Mutating a minibinder against a HIT domain protein

A phenylalanine on a surface loop is the landmark of this site on a HIT domain-containing protein from Bacillaceae. Beside the loop runs a helix that mixes charged and hydrophobic side chains, with a pair of tyrosines nearby. The binder is a helical protein of 77 residues. Every structure and binding outcome described here is computed rather than measured.

Target sequence: MKNCLICQKHANESIPFIYEHSLLQVYHGPIQSNILGYLYVEPKRHVESWCELTGEELNAVSQTIKYISFLLTHYYKAERVYTVVISEQVRHFHIHLIPRYKDQNAKGLKLIEKATQQKNAANPLLTQKEIDDCTLFLHSRLASLEVKKNGCRQNVSV

Starting binder: NFFSSFFKESGFEFKVFISFLRSILRRYRRAKAAGNKKAAKSQREFEKRLVKLFSEHAKLSKKQKKKLKKLQKKFSQ

Folding the sequences together gives this model.
Amino acid sequence: MKNCLICQKHANESIPFIYEHSLLQVYHGPIQSNILGYLYVEPKRHVESWCELTGEELNAVSQTIKYISFLLTHYYKAERVYTVVISEQVRHFHIHLIPRYKDQNAKGLKLIEKATQQKNAANPLLTQKEIDDCTLFLHSRLASLEVKKNGCRQNVSV
Amino acid sequence: NFFSSFFKESGFEFKVFISFLRSILRRYRRAKAAGNKKAAKSQREFEKRLVKLFSEHAKLSKKQKKKLKKLQKKFSQ
Repeated sequence: MKNCLICQKHANESIPFIYEHSLLQVYHGPIQSNILGYLYVEPKRHVESWCELTGEELNAVSQTIKYISFLLTHYYKAERVYTVVISEQVRHFHIHLIPRYKDQNAKGLKLIEKATQQKNAANPLLTQKEIDDCTLFLHSRLASLEVKKNGCRQNVSV
Repeated sequence: NFFSSFFKESGFEFKVFISFLRSILRRYRRAKAAGNKKAAKSQREFEKRLVKLFSEHAKLSKKQKKKLKKLQKKFSQ
């Protein structure tokens, strides 16, 4: 869809990605949100709500969120992982995964607002190296997950 | 670091990493074909950062280093 920022993001491929499934992509959120493991889960097809997802899309999105939430909780020690869908300004359906760590000074709605508004932190503590570490870890775990559809399954090379 | 403990399965993780770089290469090539120099540069810098990071955490064999160098050259073509 030409006027959709997420469709354009996917077509232009200008932003480093974490994971690509046949039906969705996973990205790290902006460094300005200052939250390691803040992720976007974005269906590739332009849909605008949960009810427009096919059964296959719903399964792929739900399993991806479940597994990422496990990874953030058990390896990054997030105490909570917020799952947020708004899609008001950018109508393309997308899910924010927002980990809340013990040492963060905001939680609940206040943290969600700070994360999603990308408040211009003058000096974010989050570094690109930390994002890249998270990217490698999450990619390796997600790529190892058997996705029931579309070519993530490879025959063992002879 | 979580990634460091992950390296104990290095043979499997190298194959996954190479597959990841090939996905980045496909995006790089698509960006170049579309004339999108900003996107192509972004994918090339992404590849460089990931290779540096992986090399800091993994002890690569001679064969693995050769394969990685061959793949990285494709980001300049």

The landmark is target F17, which meets F20, S23, I24 and R27 from the binder's second helix and F46 from its third. Both helices also lie against the target helix spanning Q128 to S144, while the binder's first helix reaches target Y75 and Y76. Mutations always refer to the binder. Each mutant is made from, and compared with, the best design so far, initially the starting sequence.

1. The F6L, S23K mutant shows essentially unchanged predicted binding. In the first helix, F6 lies against target S140 and R141, whereas the smaller leucine finds Y75 and F137, suitable partners for a hydrocarbon side chain. S23 rests on target F17, and the lysine only grazes F17 and E20. The exchange appears to be even, and neither mutation is kept.

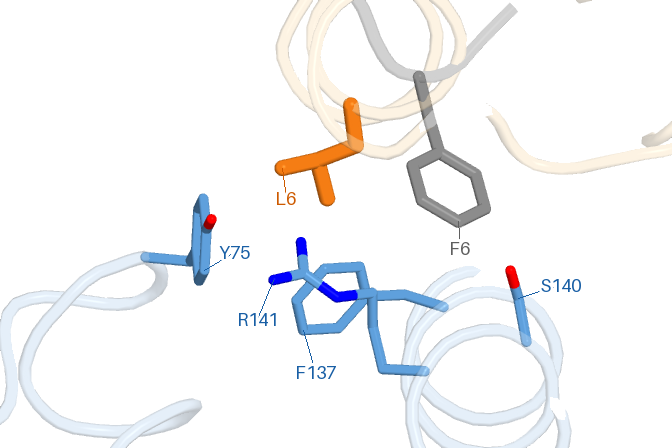
F6L near target Y75, F137, S140 and R141, with the old side chain gray, the new one orange and target residues blue. Dashes in these pictures mark polar contacts in a single prediction; the description keeps to bonds found in a majority of the models.

2. The binder is changed by F20Y and S42Y, and predicted binding is greatly impaired. F20 nestles among target F17, T135, L136 and H139. Tyrosine adds a hydrogen bond to the F17 backbone but leaves T135 and L136. In the third helix, S42 hydrogen-bonds to the backbone of target S14, and its bulky replacement instead leans on S14 and P16. Contacts of the first helix shift too. Either tyrosine could be responsible, and both are discarded.

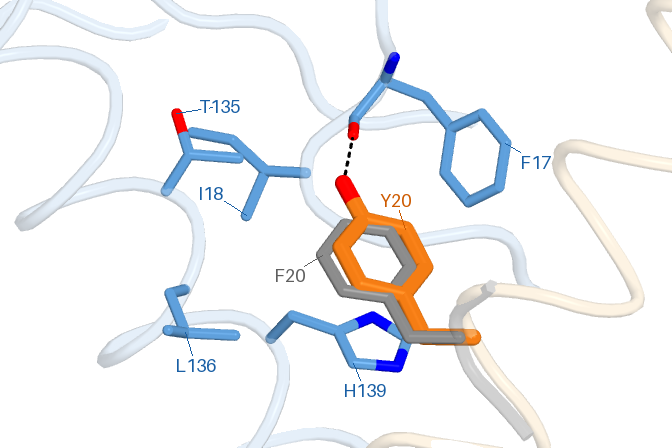
F20Y beside target F17, T135, L136 and H139.

3. The expected effect of R27Q and F46M on affinity is strongly detrimental. R27 lies against target E13 and F17, forms a salt bridge with E20 and hydrogen-bonds to Q25. F46 covers target P16, F17 and T135. The mutant cannot be placed reliably, so its contacts are unknown. Losing both a charge that complements the acidic surface and a ring that covers the loop is a plausible cause.

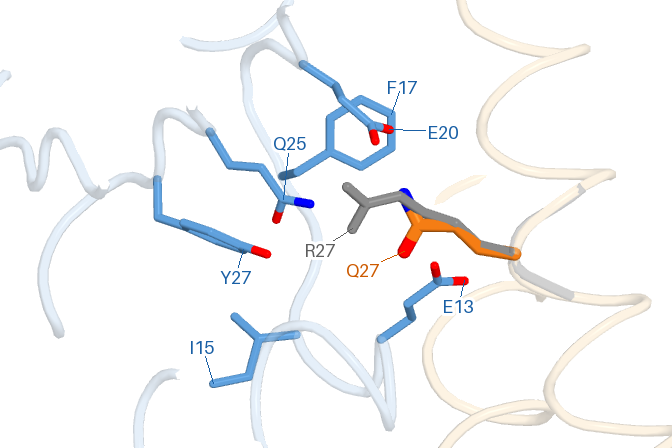
R27Q near target E13, F17, E20 and Q25, with the mutant laid onto the earlier design's pose.

4. The Q43L, E56K mutant shows reduced binding in the prediction. Q43 hydrogen-bonds to the backbone of target E13, which leucine cannot do, and L43 hardly reaches that residue. E56 forms a salt bridge with target K129, whereas the like-charged lysine finds no lasting partner. Binder H57 gains a hydrogen bond to target D133, but this apparently does not offset the lost polar pairings.

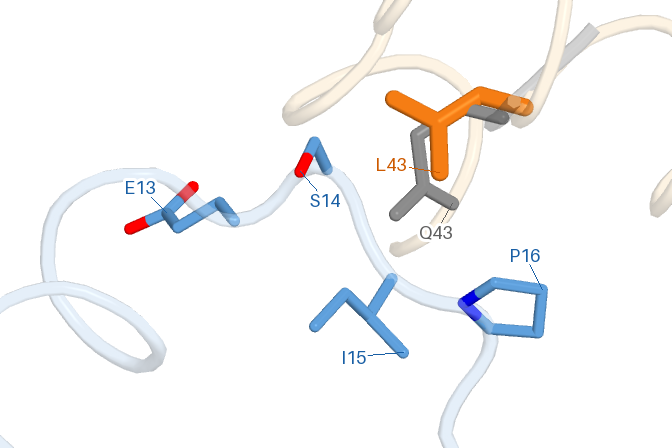
Q43L beside target E13, S14, I15 and P16.

5. With F20E and A39H, modelled binding is severely impaired. The binder adopts a different pose. Its new glutamate hydrogen-bonds to target S140 instead of filling the phenylalanine's niche. Position 39 moves from target S14 to F17 and E20, with the histidine hydrogen-bonding to the latter. A charge is probably hard to bury where F20 sat, although the histidine may also drive the rearrangement.

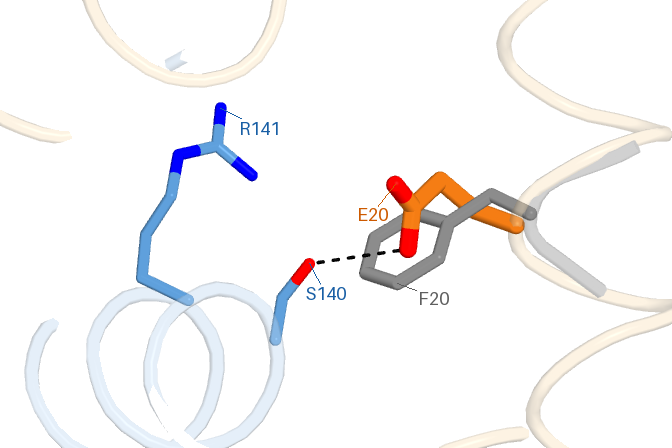
F20E near target S140 and R141, with the old binder laid onto the new pose.

6. For E13L with F20N, the predicted effect on affinity is very unfavorable. Binder E13 hydrogen-bonds to target S140, a role leucine cannot fill. Asparagine is smaller and more polar than F20, and seems ill suited to covering target F17 and L136. No trustworthy arrangement emerges for this mutant, so these explanations rest on the earlier contacts alone.

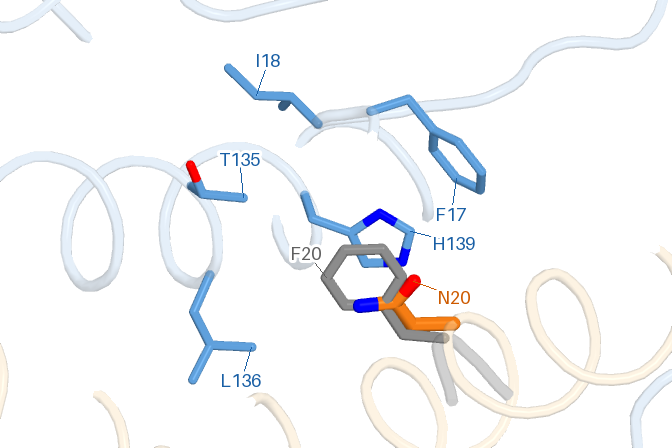
F20N with target F17, T135, L136 and H139.

7. The F20Y, L50I mutant is predicted to bind about as well as the starting design. Y20 again hydrogen-bonds to the backbone of target F17 and touches F17 and H139, this time retaining L136. L50 lies on target D132 and L136, while isoleucine only brushes L136. The salt bridge from binder E56 to target K129 also disappears. Tyrosine can thus be accommodated at position 20, which casts suspicion on S42Y in mutant 2. Neither mutation is kept.

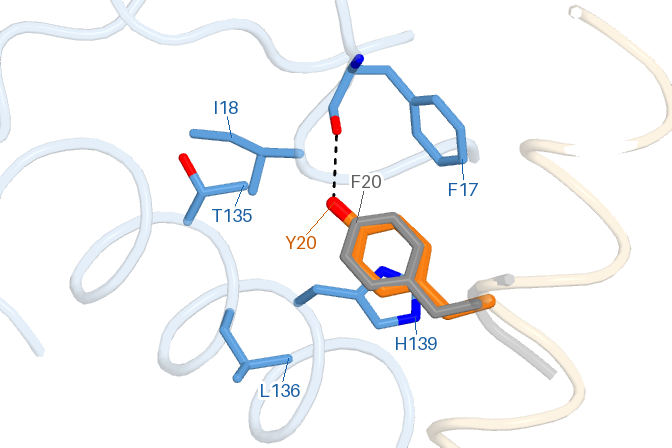
F20Y among target F17, I18, T135, L136 and H139.

8. The binder receives E13F and F20Q, and predicted binding is impaired. Phenylalanine at position 13 gives up the hydrogen bond to target S140 and only skims S140 and S144. Q20 retains target H139 but leaves F17, T135 and L136. The new ring seems a poor substitute for the one removed, since it covers little of the target.

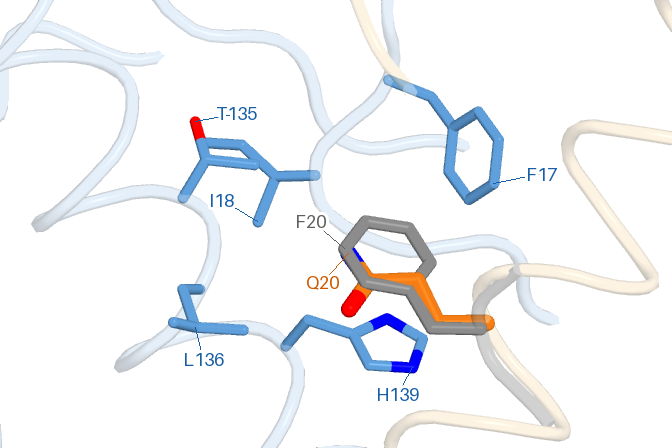
F20Q near target F17, T135, L136 and H139.

9. The computed effect of F46L and L50M on affinity is strongly detrimental. L46 still touches target P16 but no longer reaches F17 or T135. M50 preserves the leucine's contacts with target D132 and L136. Binder F20 also loses target T135. The pattern suggests that position 46 needs a broad ring to span loop and helix, although the two mutations are not tested separately.

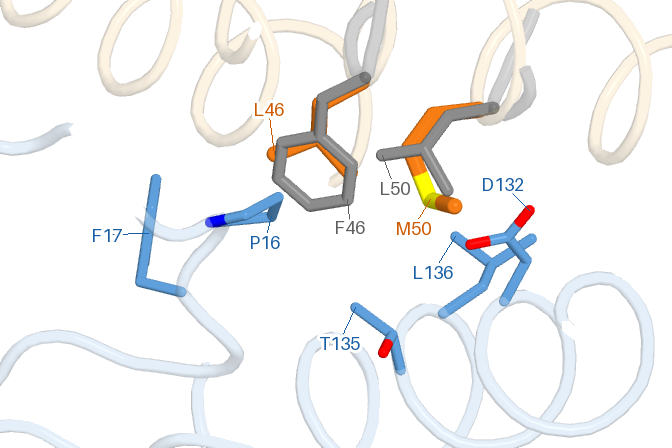
F46L and L50M with target P16, F17, D132, T135 and L136.

10. The F2V, R27N mutant shows greatly reduced predicted binding. F2 normally rests on target Y75 and Y76, and valine offers those rings less surface. Asparagine lacks the length and charge with which R27 reaches target E20. As in mutant 3, which also lacks this arginine, no dependable pose is found. That recurrence implicates R27, but each mutant carries a second change.

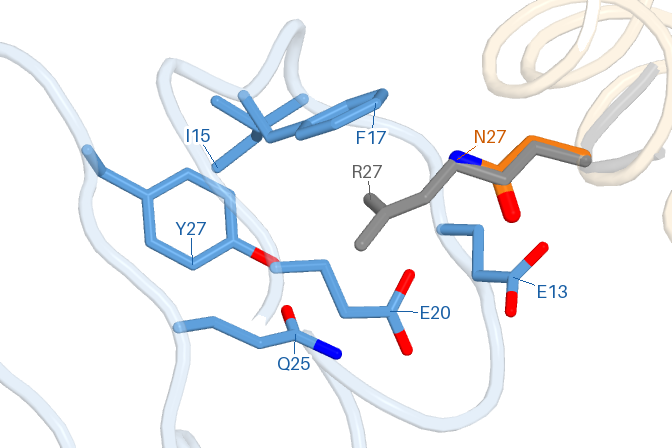
R27N near target E13, F17, E20 and Q25, with the mutant superimposed on the earlier design's pose.

11. The binder is changed by F12V and V16I, and predicted binding is enhanced. Both lie in the second helix. F12 touches target S144, whereas V12 has no consistent partner. The longer isoleucine at position 16 takes over S144, in place of the valine's contact with S140. Elsewhere, binder F6 gains target F137 and binder H57 hydrogen-bonds to target D133. Redistributing bulk may let the helices settle better. This mutant becomes the best design so far, and both mutations carry forward.

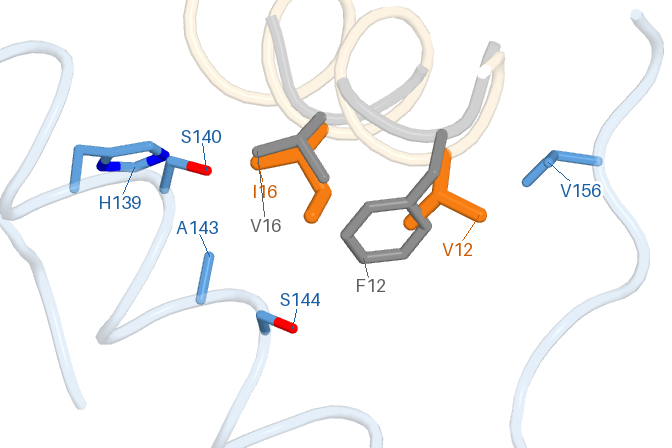
V16I and F12V beside target H139, S140, A143 and S144.

12. Little effect on affinity is expected from F6M and H57Y. F6 now touches target F137 and R141, and methionine retains only F137. In the third helix, tyrosine preserves the hydrogen bond from position 57 to target D133 and also rests against it. Both replacements appear to do much the same jobs as the originals, and neither is adopted.

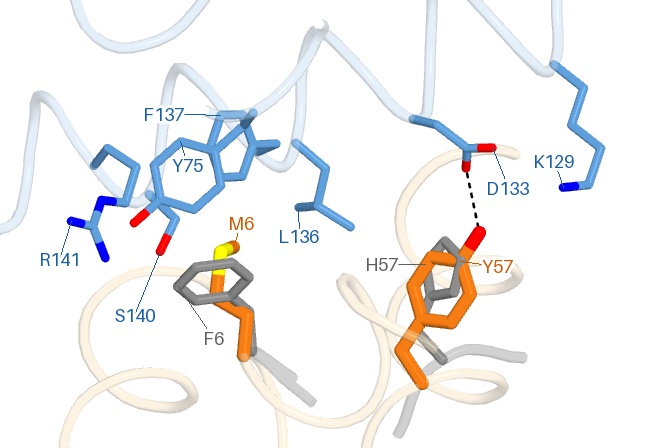
F6M and H57Y with target D133, F137 and R141.

13. The F3M, Q43N mutant shows improved predicted binding. In this background F3 touches target Y76, D133 and F137, and methionine keeps the latter two. The shorter amide of N43 preserves the hydrogen bond to the backbone of target E13. Binder F7 gains target F137, and binder S42 now nestles against target S14. Trimming these side chains may allow their neighbors closer, though the credit cannot be divided. Both mutations join the best design so far.

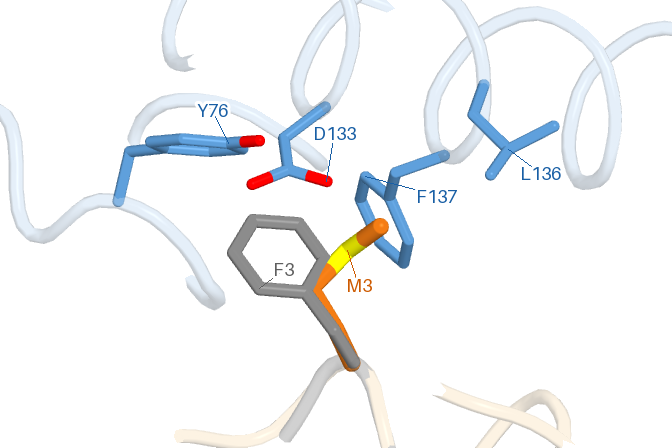
F3M near target Y76, D133, L136 and F137.

14. Introducing S23R and S42N has no appreciable net effect on modelled binding. S23 scarcely meets target F17, while arginine reaches target E20 to form a salt bridge. N42 retains the hydrogen bond to the backbone of target S14 and also bonds to its side chain. Binder F7, however, loses target F137. Added polar contacts need not bring a gain, perhaps because they displace water that serves equally well. The mutations are dropped.

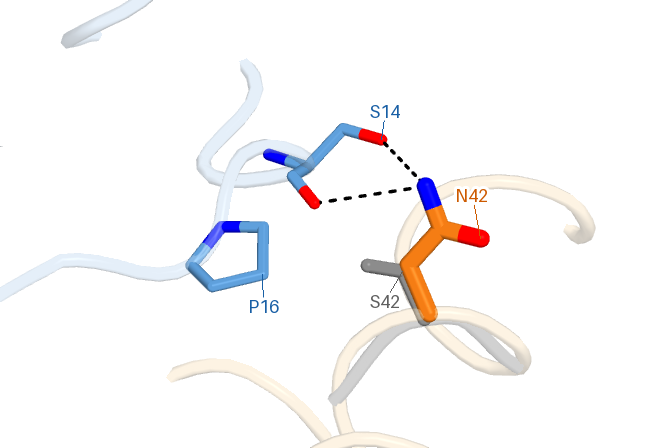
S42N beside target S14 and P16.

15. For F6M with S76Q, no real effect on affinity is expected. Methionine matches the contacts of F6 with target F137 and R141, although binder F7 again loses F137. Position 76, in the fourth helix, stays clear of the target as either serine or glutamine. Position 6 seems tolerant of different hydrophobic side chains, and the best design so far stands.

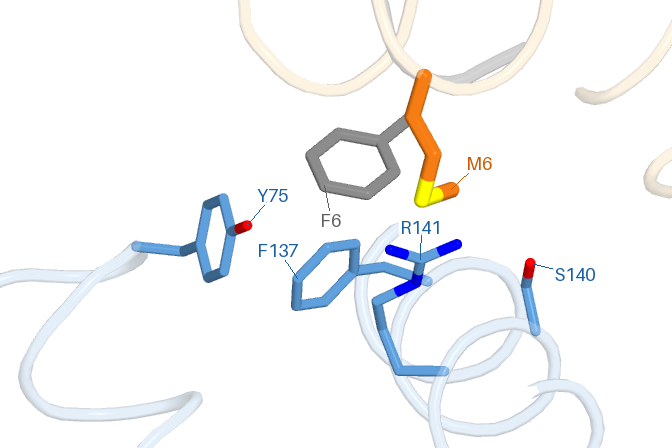
F6M with target Y75, F137, S140 and R141.

16. The F2V, N43H mutant shows reduced predicted binding. V2 touches target Y75, Y76 and F137, just as F2 does, and H43 keeps the hydrogen bond to the backbone of target E13. These contacts do not explain the decline. The first helix may sit less well, since binder M3 loses target D133 and binder F7 loses target L136 and F137.

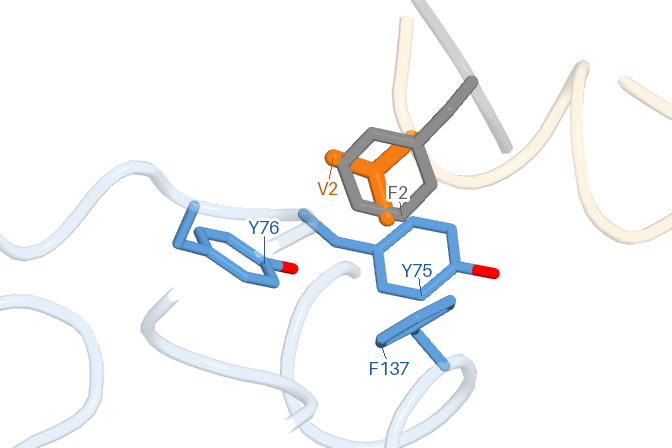
F2V beside target Y75, Y76 and F137.

17. The binder is changed by F2Y and F17L, and computed binding is impaired. Y2 keeps target Y75 but loses Y76 and F137. The binder's own F17, in its second helix, rests on target L136, which the smaller leucine hardly reaches. Binder F7 loses target F137 and S140, and binder E13 no longer hydrogen-bonds to S140. New contacts from binder F6, I16 and F20 apparently fail to compensate.

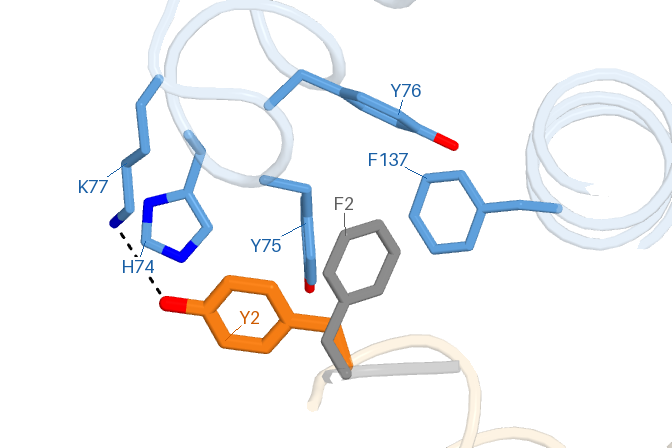
F2Y near target Y75, Y76 and F137.

18. The predicted effect of F46P and H57Q on affinity is detrimental. Q57 maintains the histidine's hydrogen bond to target D133. P46, like the leucine in mutant 9, touches target P16 but leaves F17 and T135. Proline can also distort a helix, though the lost coverage common to both mutants is the simpler inference. Neither mutation is kept.

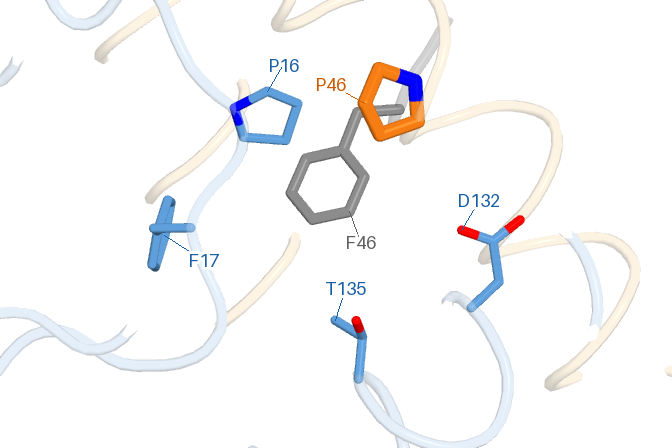
F46P with target P16, F17, D132 and T135.

The best design overall is mutant 13, which carries F3M, F12V, V16I and Q43N. It is predicted to bind far better than the starting design, and its interface is modelled with confidence.

Final binder: NFMSSFFKESGVEFKIFISFLRSILRRYRRAKAAGNKKAAKSNREFEKRLVKLFSEHAKLSKKQKKKLKKLQKKFSQ

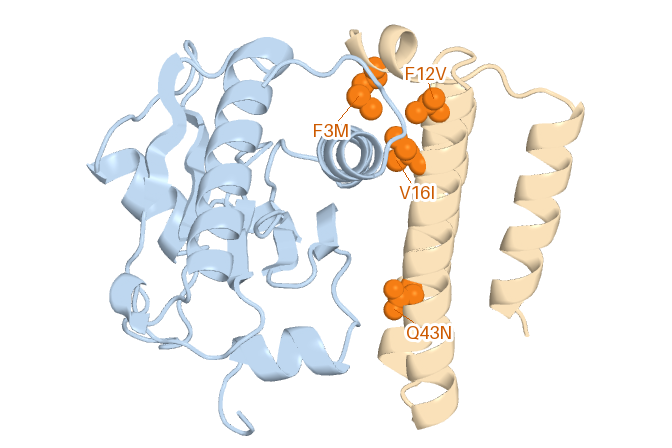
The whole final complex, with the target pale blue, the binder pale orange and side chains that differ from the start as orange spheres.

The predictions favor a binder that surrounds target F17 and bridges from its loop to the neighboring helix. Binder F20 and F46 provide that bridge with aromatic rings, supported by I24, while binder F17 and F54 cover target L136. Tyrosine can be tolerated at position 20, but every mutant with a nonaromatic residue at 20 or 46 fares worse. Because all mutations come in pairs, these assignments remain inferences.

Around this core, the models favor complementary polar groups. Binder R27 pairs with target E13 and E20, R30 with target E13, and R49 with target D132. Binder E13 engages target S140 and R141. Compact hydrogen-bonding residues at 42 and 43 suit the loop backbone, and position 57 accepts several hydrogen-bonding partners for target D133. Shortening and neutralizing R27, or placing hydrophobic residues at 13, 42 or 43, is best avoided.

Toward target Y75, Y76 and F137, the predictions favor phenylalanine at binder position 2 and allow some freedom among hydrophobic residues at 6. Methionine at 3, valine at 12 and isoleucine at 16 complete the preferred design, suggesting that the edges of this site need well-fitted side chains more than large ones.